Q: An arginine stands out from a strand at this site on the target, bacterial enamine deaminase RidA of the YjgF/YER057c/UK114 family.

The target sequence is: MIKRSAPYADILHEVVEKDGILYLAGVTGEDTTADMAGQTRSITEQIDALLAANGSDKSHLLSVTIYITDMKLKPAMNAVWKEWLSPAQVPARATIGVSDLDGCLIEVVAIAAKAG

The starting minibinder, 93 residues long, is: SDNVSPEKMAKAERLMPEVKKRAEQELGTDKYKIEKMFYKDGAVWVIVLTKKNKYPISIDLPVAEMTLEQIEAGFETVAAILIDFIRTALAAE

The two are predicted to dock like this:
């Protein structure tokens, strides 16, 4: 009923599946010194890989919650987002300003349907 | 970027207070305040104050590209997202 994939540090799984829905752990950019565009691009690449490994793809994204430390950087994040997803592929999305993300500018939590 | 007709903007502006009211009905008003809610750049913006934090929230809703019926349905989704966020934020504090 519940499938758990890619355990990490004994504190989470990167992907949890129930009833054909994939719940992804929060994803941050691999290089925290990169600018918003660089960190966002790293995140989109990682989400693509997690979805592909679990029988899905970005066209099946349902909901995305984005946490950023500076809302003035939202346009830079949006620019990468629009390169990554076509208008037909965009999920429900909310962006939330927070005070701190452990040195990251951005973290993304995604929910997707499995393909097929 | 947004070329929202006056009719669509008026509908969005009417529905935003209903979202606030629905959130307050479901969650009460004891531990947070919805300080502002407005539409800008394809999104509904909400400022939520809790005892510990101020949360600027942007929920995508491209009303310029939607029918009036789609706008109404989209505000149901905005309400659900906002309520879930406030509930989660309060539980974390």
């Amino acid at each position: 009923m519940i499938k758990r994939s890619a355990p990490y540090a004994d504190i989470l799984h990167e992907v949890v599946e129930k009833d054909g829905i994939l719940y992804l752990a929060g994803v941050t950019g691999e290089d925290t010194t990169a600018d918003m565009a660089g960190q966002t691009r790293s995140i989109t690449e990682q989400i693509d890989a997690l979805l592909a490994a679990n029988g899905s793809d970005k066209s099946h994204l349902l909901s995305v919650t984005i946490y950023i430390t500076d809302m003035k950087l939202k346009p830079a994040m949006n620019a990468v987002w629009k390169e990554w997803l076509s208008p037909a592929q965009v999920p429900a999305r909310a962006t939330i300003g927070v005070s701190d993300l452990d040195g990251c500018l951005i973290e993304v939590v995604a929910i997707a349907a499995k393909a097929g | 970027s947004d070329n929202v007709s006056p009719e669509k903007m008026a509908k969005a502006e009417r529905l935003m207070p209903e979202v606030k009211k629905r959130a307050e009905q479901e969650l009460g008003t004891d531990k947070y305040k919805i300080e502002k809610m407005f539409y800008k750049d394809g999104a509904v913006w909400v400022i939520v104050l809790t005892k510990k934090n101020k949360y600027p929230i942007s929920i995508d809703l491209p009303v310029a590209e939607m029918t009036l019926e789609q706008i109404e349905a989209g505000f149901e989704t905005v309400a659900a997202i906002l309520i879930d966020f406030i509930r989660t934020a309060l539980a974390a504090e």

How do they meet?

A: All structures and binding changes here are computational predictions rather than experimental observations. That arginine, target R93, forms a salt bridge with binder D60. The binder's third strand runs along the target strand, with backbone hydrogen bonds from P56, S58 and D60 to target G97, T95 and R93, respectively. Binder I57 and F85 rest against target I96, while binder W45 lies against the target's helical residues M71 and K74.

Q: With the start as the running best, how does a candidate with the binder substitutions I57S and D60P fare?

A: It ranks far lower, with no reliable bound arrangement. Serine offers little to replace the nonpolar contact of I57 with target I96. Proline lacks both the charge that pairs with target R93 and the backbone NH used in strand pairing, so either change could be responsible.

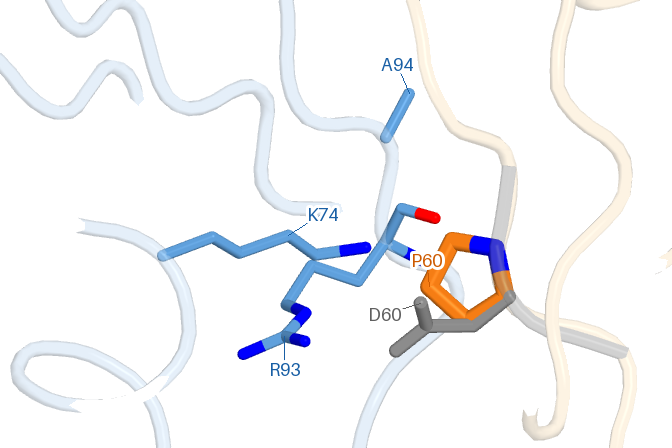
D60P is overlaid on the earlier design's pose near target K74, R93 and A94, with the old side chain gray, the new one orange and target residues blue. The close-ups each come from a single predicted structure, whose polar contacts are dashed; the discussion ignores those that don't recur across predictions.

Q: What about P56V with I57F?

A: This pair is predicted to be very harmful. P56 normally sits against target M71 and G97, and I57 against target I96, but the candidate cannot be placed with confidence. These neighboring strand positions may be sensitive to shape.

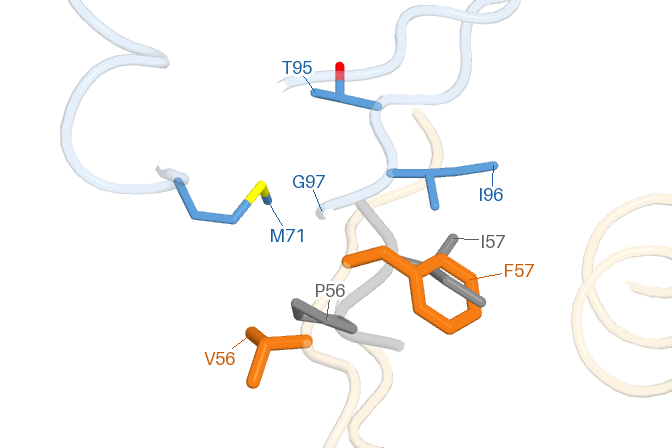
P56V and I57F are shown with target M71, T95, I96 and G97.

Q: And S58A with F85I?

A: The candidate ranks far higher and becomes the running best. Alanine gives up serine's hydrogen bond to target K74 but keeps the backbone bond to T95. On the binder's second helix, I85 contacts target I96 as phenylalanine does. Smaller side chains may let the surfaces settle together, though the contacts alone do not explain the gain.

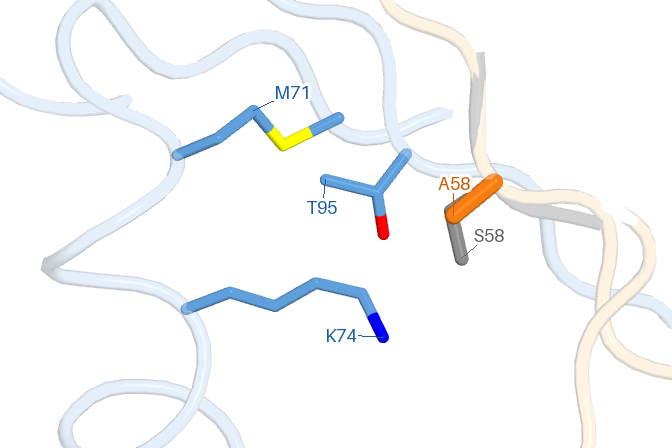
S58A appears beside target M71, K74 and T95.

Q: What do V48L and A89L do?

A: They are expected to help, and both carry forward. On the second helix, leucine 89 reaches target I96, whereas alanine makes no lasting contact. Position 48, on the second strand, has no stable target contact either way. Extra nonpolar burial is a plausible cause, although L48 could contribute within the binder.

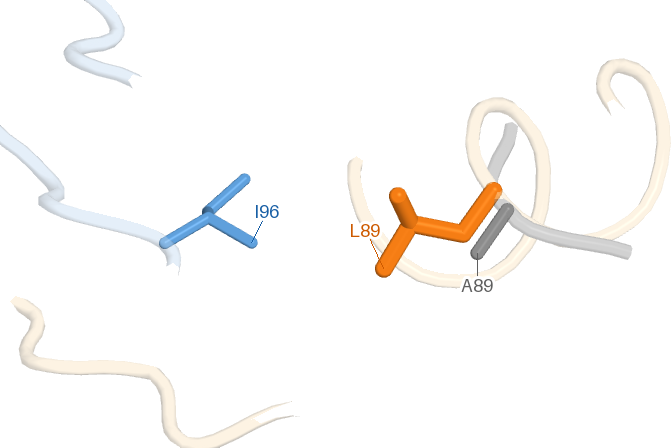
A89L is shown with target I96.

Q: How does P56V fare alongside I57H?

A: The combination is computed to be strongly unfavorable. No dependable pose emerges to compare with the old packing against target M71, I96 and G97. Histidine's polar ring may be a poor partner for I96, but the proline changes too.

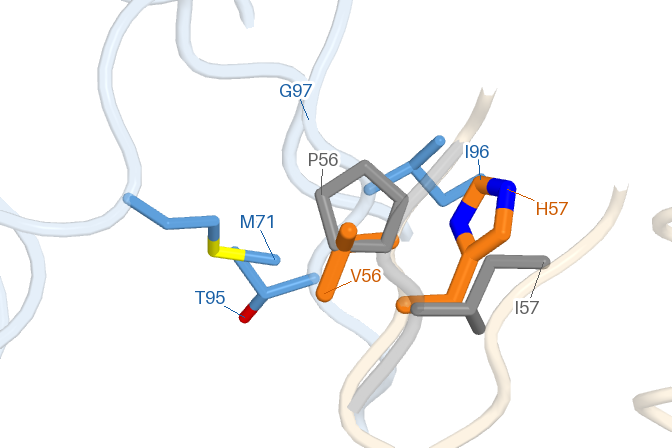
P56V and I57H are overlaid on the earlier pose near target M71, I96 and G97.

Q: What happens with I81M and I85V?

A: These second-helix substitutions are predicted to be beneficial and join the running best. I81 only grazes target A92 and A94, while M81 lies against both and against R93. Methionine's longer, flexible chain probably follows this stretch more closely. The smaller V85 retains contact with target I96, and its share of the gain is unknown.

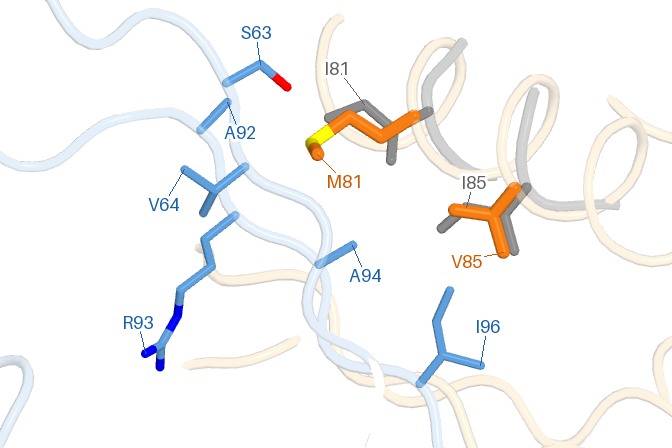
I81M and I85V appear with target A92, R93, A94 and I96.

Q: And P56N with A58T?

A: That candidate ranks lower. Both backbone bonds survive, and T58 adds a hydrogen bond to target K74, but N56 loses proline's packing on target M71 and G97. The new polar contact may not repay that loss, or branched threonine may itself fit poorly.

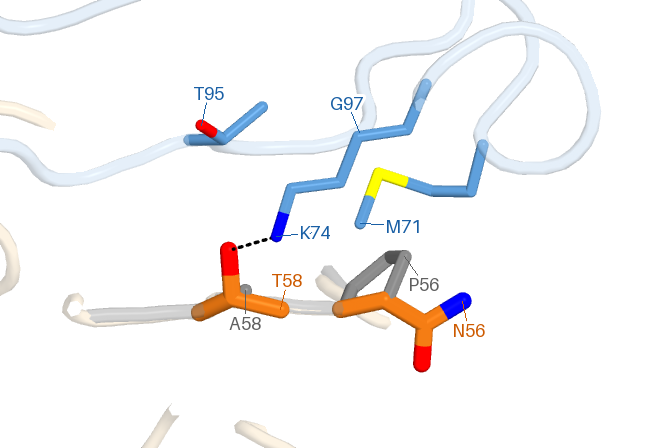
A58T and P56N are drawn with target M71, K74, T95 and G97.

Q: What is predicted for A58E and L89F?

A: They are expected to hurt considerably. E58 gains packing and a salt bridge with target K74, and F89 extends beyond target I96 to Y67 and V98. However, binder P56 loses contact with target M71. The larger residues may shift the interface, so added contacts need not mean a better fit.

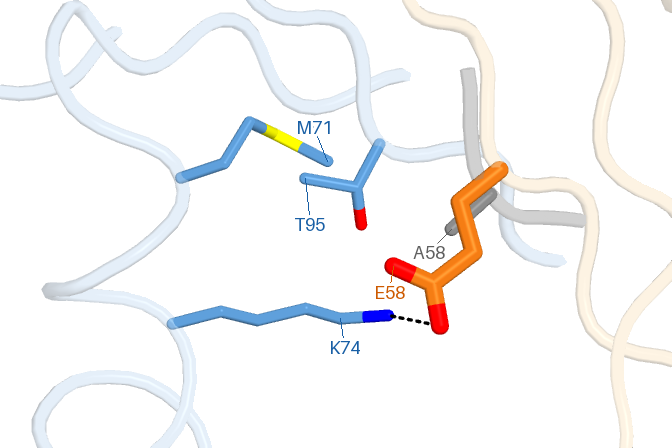
A58E is shown near target M71, K74 and T95.

Q: How about W45Y with Y55M?

A: The pair is predicted to be highly deleterious. On the second strand, W45 rests on target M71, whereas tyrosine only brushes M71 and K74. On the third, Y55 covers target I96 and V98, whereas methionine just skims I96 and G97. The original rings seem to supply broad surfaces that these replacements cannot match.

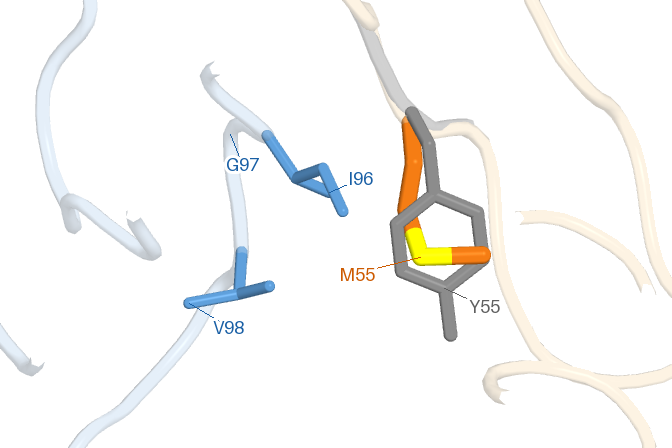
Y55M appears beside target I96, G97 and V98.

Q: What of D60Y and T77D?

A: Together they rank far lower, and the bound arrangement is uncertain. Tyrosine cannot reproduce the D60 salt bridge to target R93. T77, on the second helix, lightly touches target A92, so aspartate there might also bring an unpaired charge to the interface.

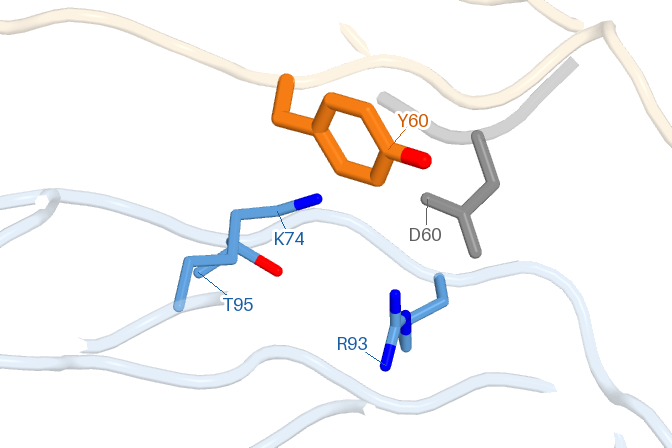
D60Y is overlaid on the earlier pose beside target K74, R93 and T95.

Q: And I57V with M81I?

A: This is computed to be unfavorable. V57 still meets target I96, but restoring I81 exchanges methionine's packing across target A92, R93 and A94 for glancing contacts. That supports a role for methionine's reach, though shortening residue 57 may also cost something.

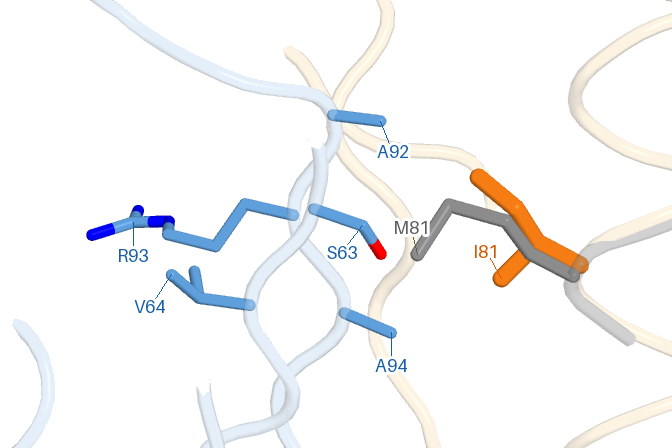
M81I is drawn with target S63, V64, A92, R93 and A94.

Q: How do Y55Q and D60L compare with the running best?

A: They are predicted to be very harmful, leaving no trustworthy pose. A polar amide replaces the ring lying on target I96 and V98, while a hydrocarbon replaces the acid paired with target R93. Each plausibly mismatches its part of the surface.

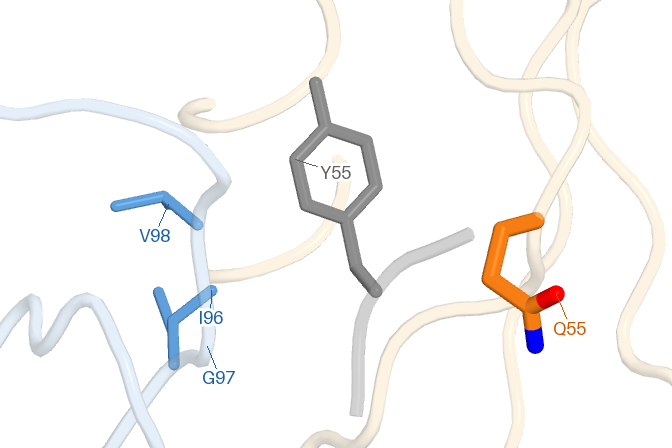
Y55Q is overlaid on the earlier pose near target I96, G97 and V98.

Q: What about I57F with A58R?

A: The candidate ranks much lower, and its placement is unresolved. Phenylalanine may crowd target I96 where isoleucine fits. Arginine puts a long, positive side chain near target K74, at a position where alanine simply bonds through its backbone to target T95.

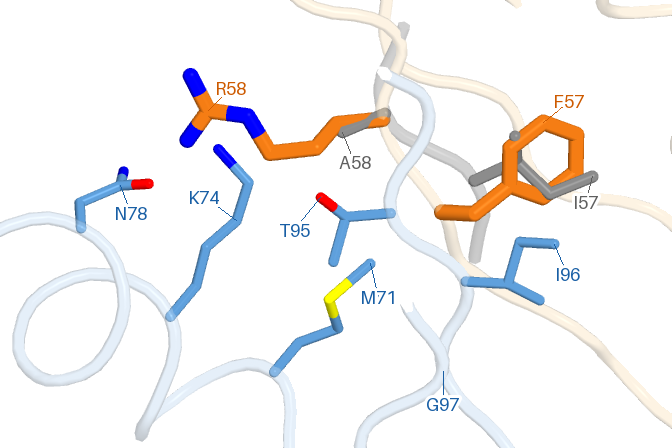
A58R and I57F are overlaid on the earlier pose with target M71, K74, T95 and I96.

Q: Suppose the substitutions are P56Y and A58Y?

A: They are computed to be strongly unfavorable. The backbone bonds persist and Y58 leans on target K74, but Y56 lacks proline's packing against target M71 and G97. Binder W45 also loses M71, suggesting that the rings displace the binder from this patch.

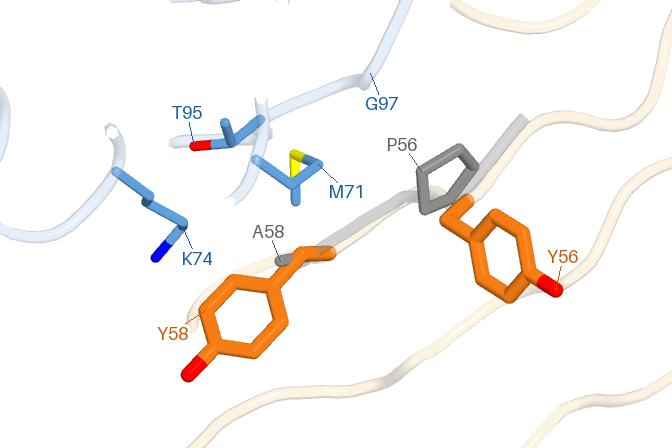
A58Y and P56Y appear with target M71, K74, T95 and G97.

Q: And A58L with D60F?

A: These are expected to hurt badly, and no convincing complex results. Phenylalanine removes the charge facing target R93, while leucine may be too bulky where A58 pairs with target T95.

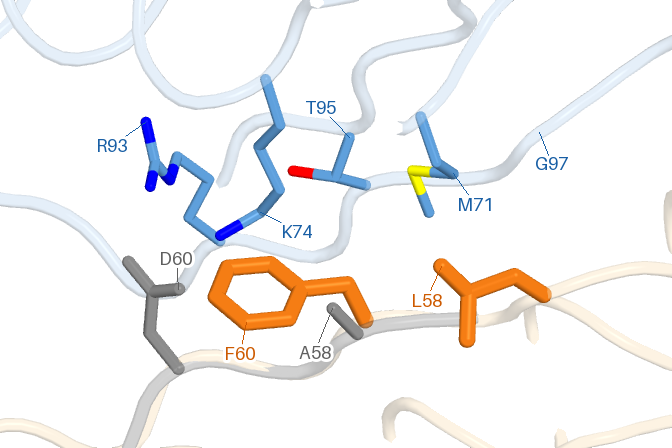
A58L and D60F are overlaid on the earlier pose near target M71, K74, R93 and T95.

Q: How does A58F do with D60Q?

A: That pairing is predicted to be severely deleterious, again without a reliable pose. Glutamine can form hydrogen bonds but cannot replace the salt bridge to target R93, and phenylalanine may obstruct the backbone's approach to target T95.

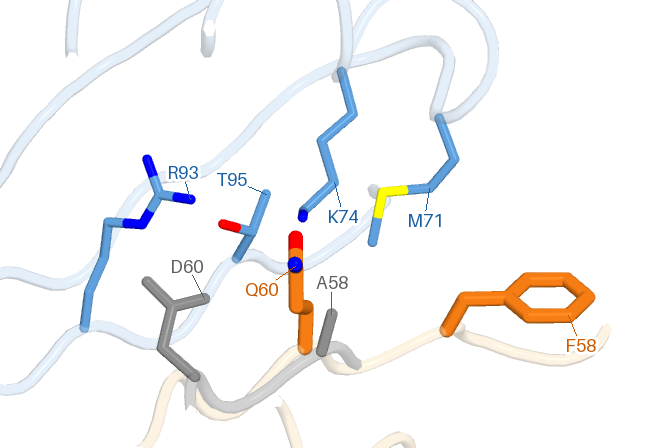
A58F and D60Q are overlaid on the earlier pose beside target M71, K74, R93 and T95.

Q: What comes of K36E and P56I?

A: The candidate ranks lower. I56 retains contact with target M71 and the backbone bond to G97, but loses the packing on G97, and binder L89 slips off target I96. Proline's compact ring may seat the binder better. Position 36, on the first strand, makes no persistent target contact either way, although its charge reversal could matter indirectly.

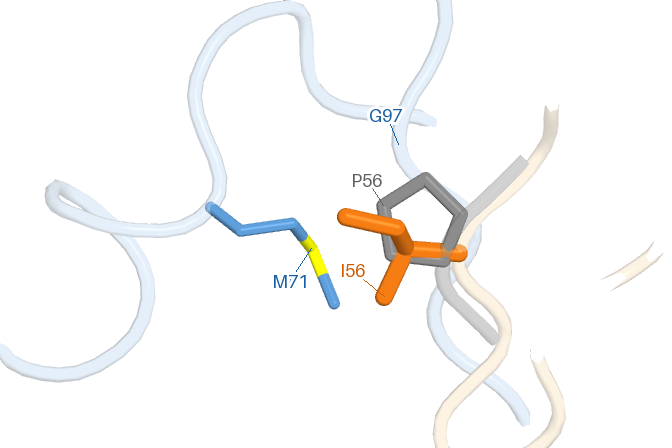
P56I is shown with target M71 and G97.

Q: And I57H with D60W?

A: They are predicted to be very harmful, with no credible placement on the target. The likely costs are a poorer nonpolar partner for target I96 and a bulky, uncharged ring where aspartate pairs with target R93.

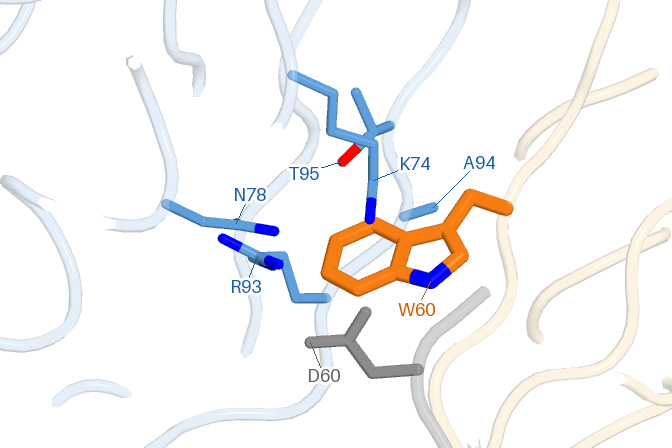
D60W is overlaid on the earlier pose near target K74, N78, R93 and T95.

Q: Which design is best overall?

A: The one carrying V48L, S58A, I81M, F85V and A89L ranks highest, far above the start, and its interface is confidently predicted.

Its sequence is: SDNVSPEKMAKAERLMPEVKKRAEQELGTDKYKIEKMFYKDGAVWVILLTKKNKYPIAIDLPVAEMTLEQIEAGFETVAAMLIDVIRTLLAAE

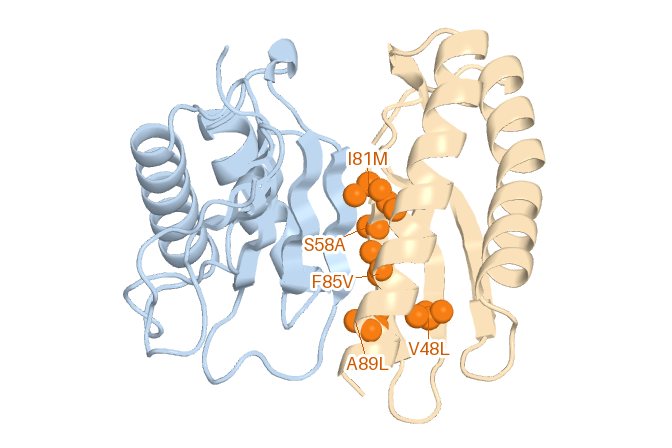
The whole final complex shows the target in pale blue and the binder in pale orange, with side chains that differ from the start as orange spheres.

Q: What does this target want from a binder?

A: The predictions favor a strand paired with target G97, T95 and R93, with proline at binder position 56, a small alanine at 58 and a negatively charged aspartate at 60. Around target I96, they favor a largely nonpolar cluster of aromatic Y55 and aliphatic I57, V85 and L89. Binder W45 offers a broad ring to target M71, and flexible M81 spans target A92 to A94.

They disfavor bulk at binder position 58, even when it reaches target K74, along with rings or polar groups at 57, replacement of P56, loss of the charge at 60, and reduced aromatic surface at 45 and 55. Because the substitutions come in pairs, each preference at a single position remains an inference.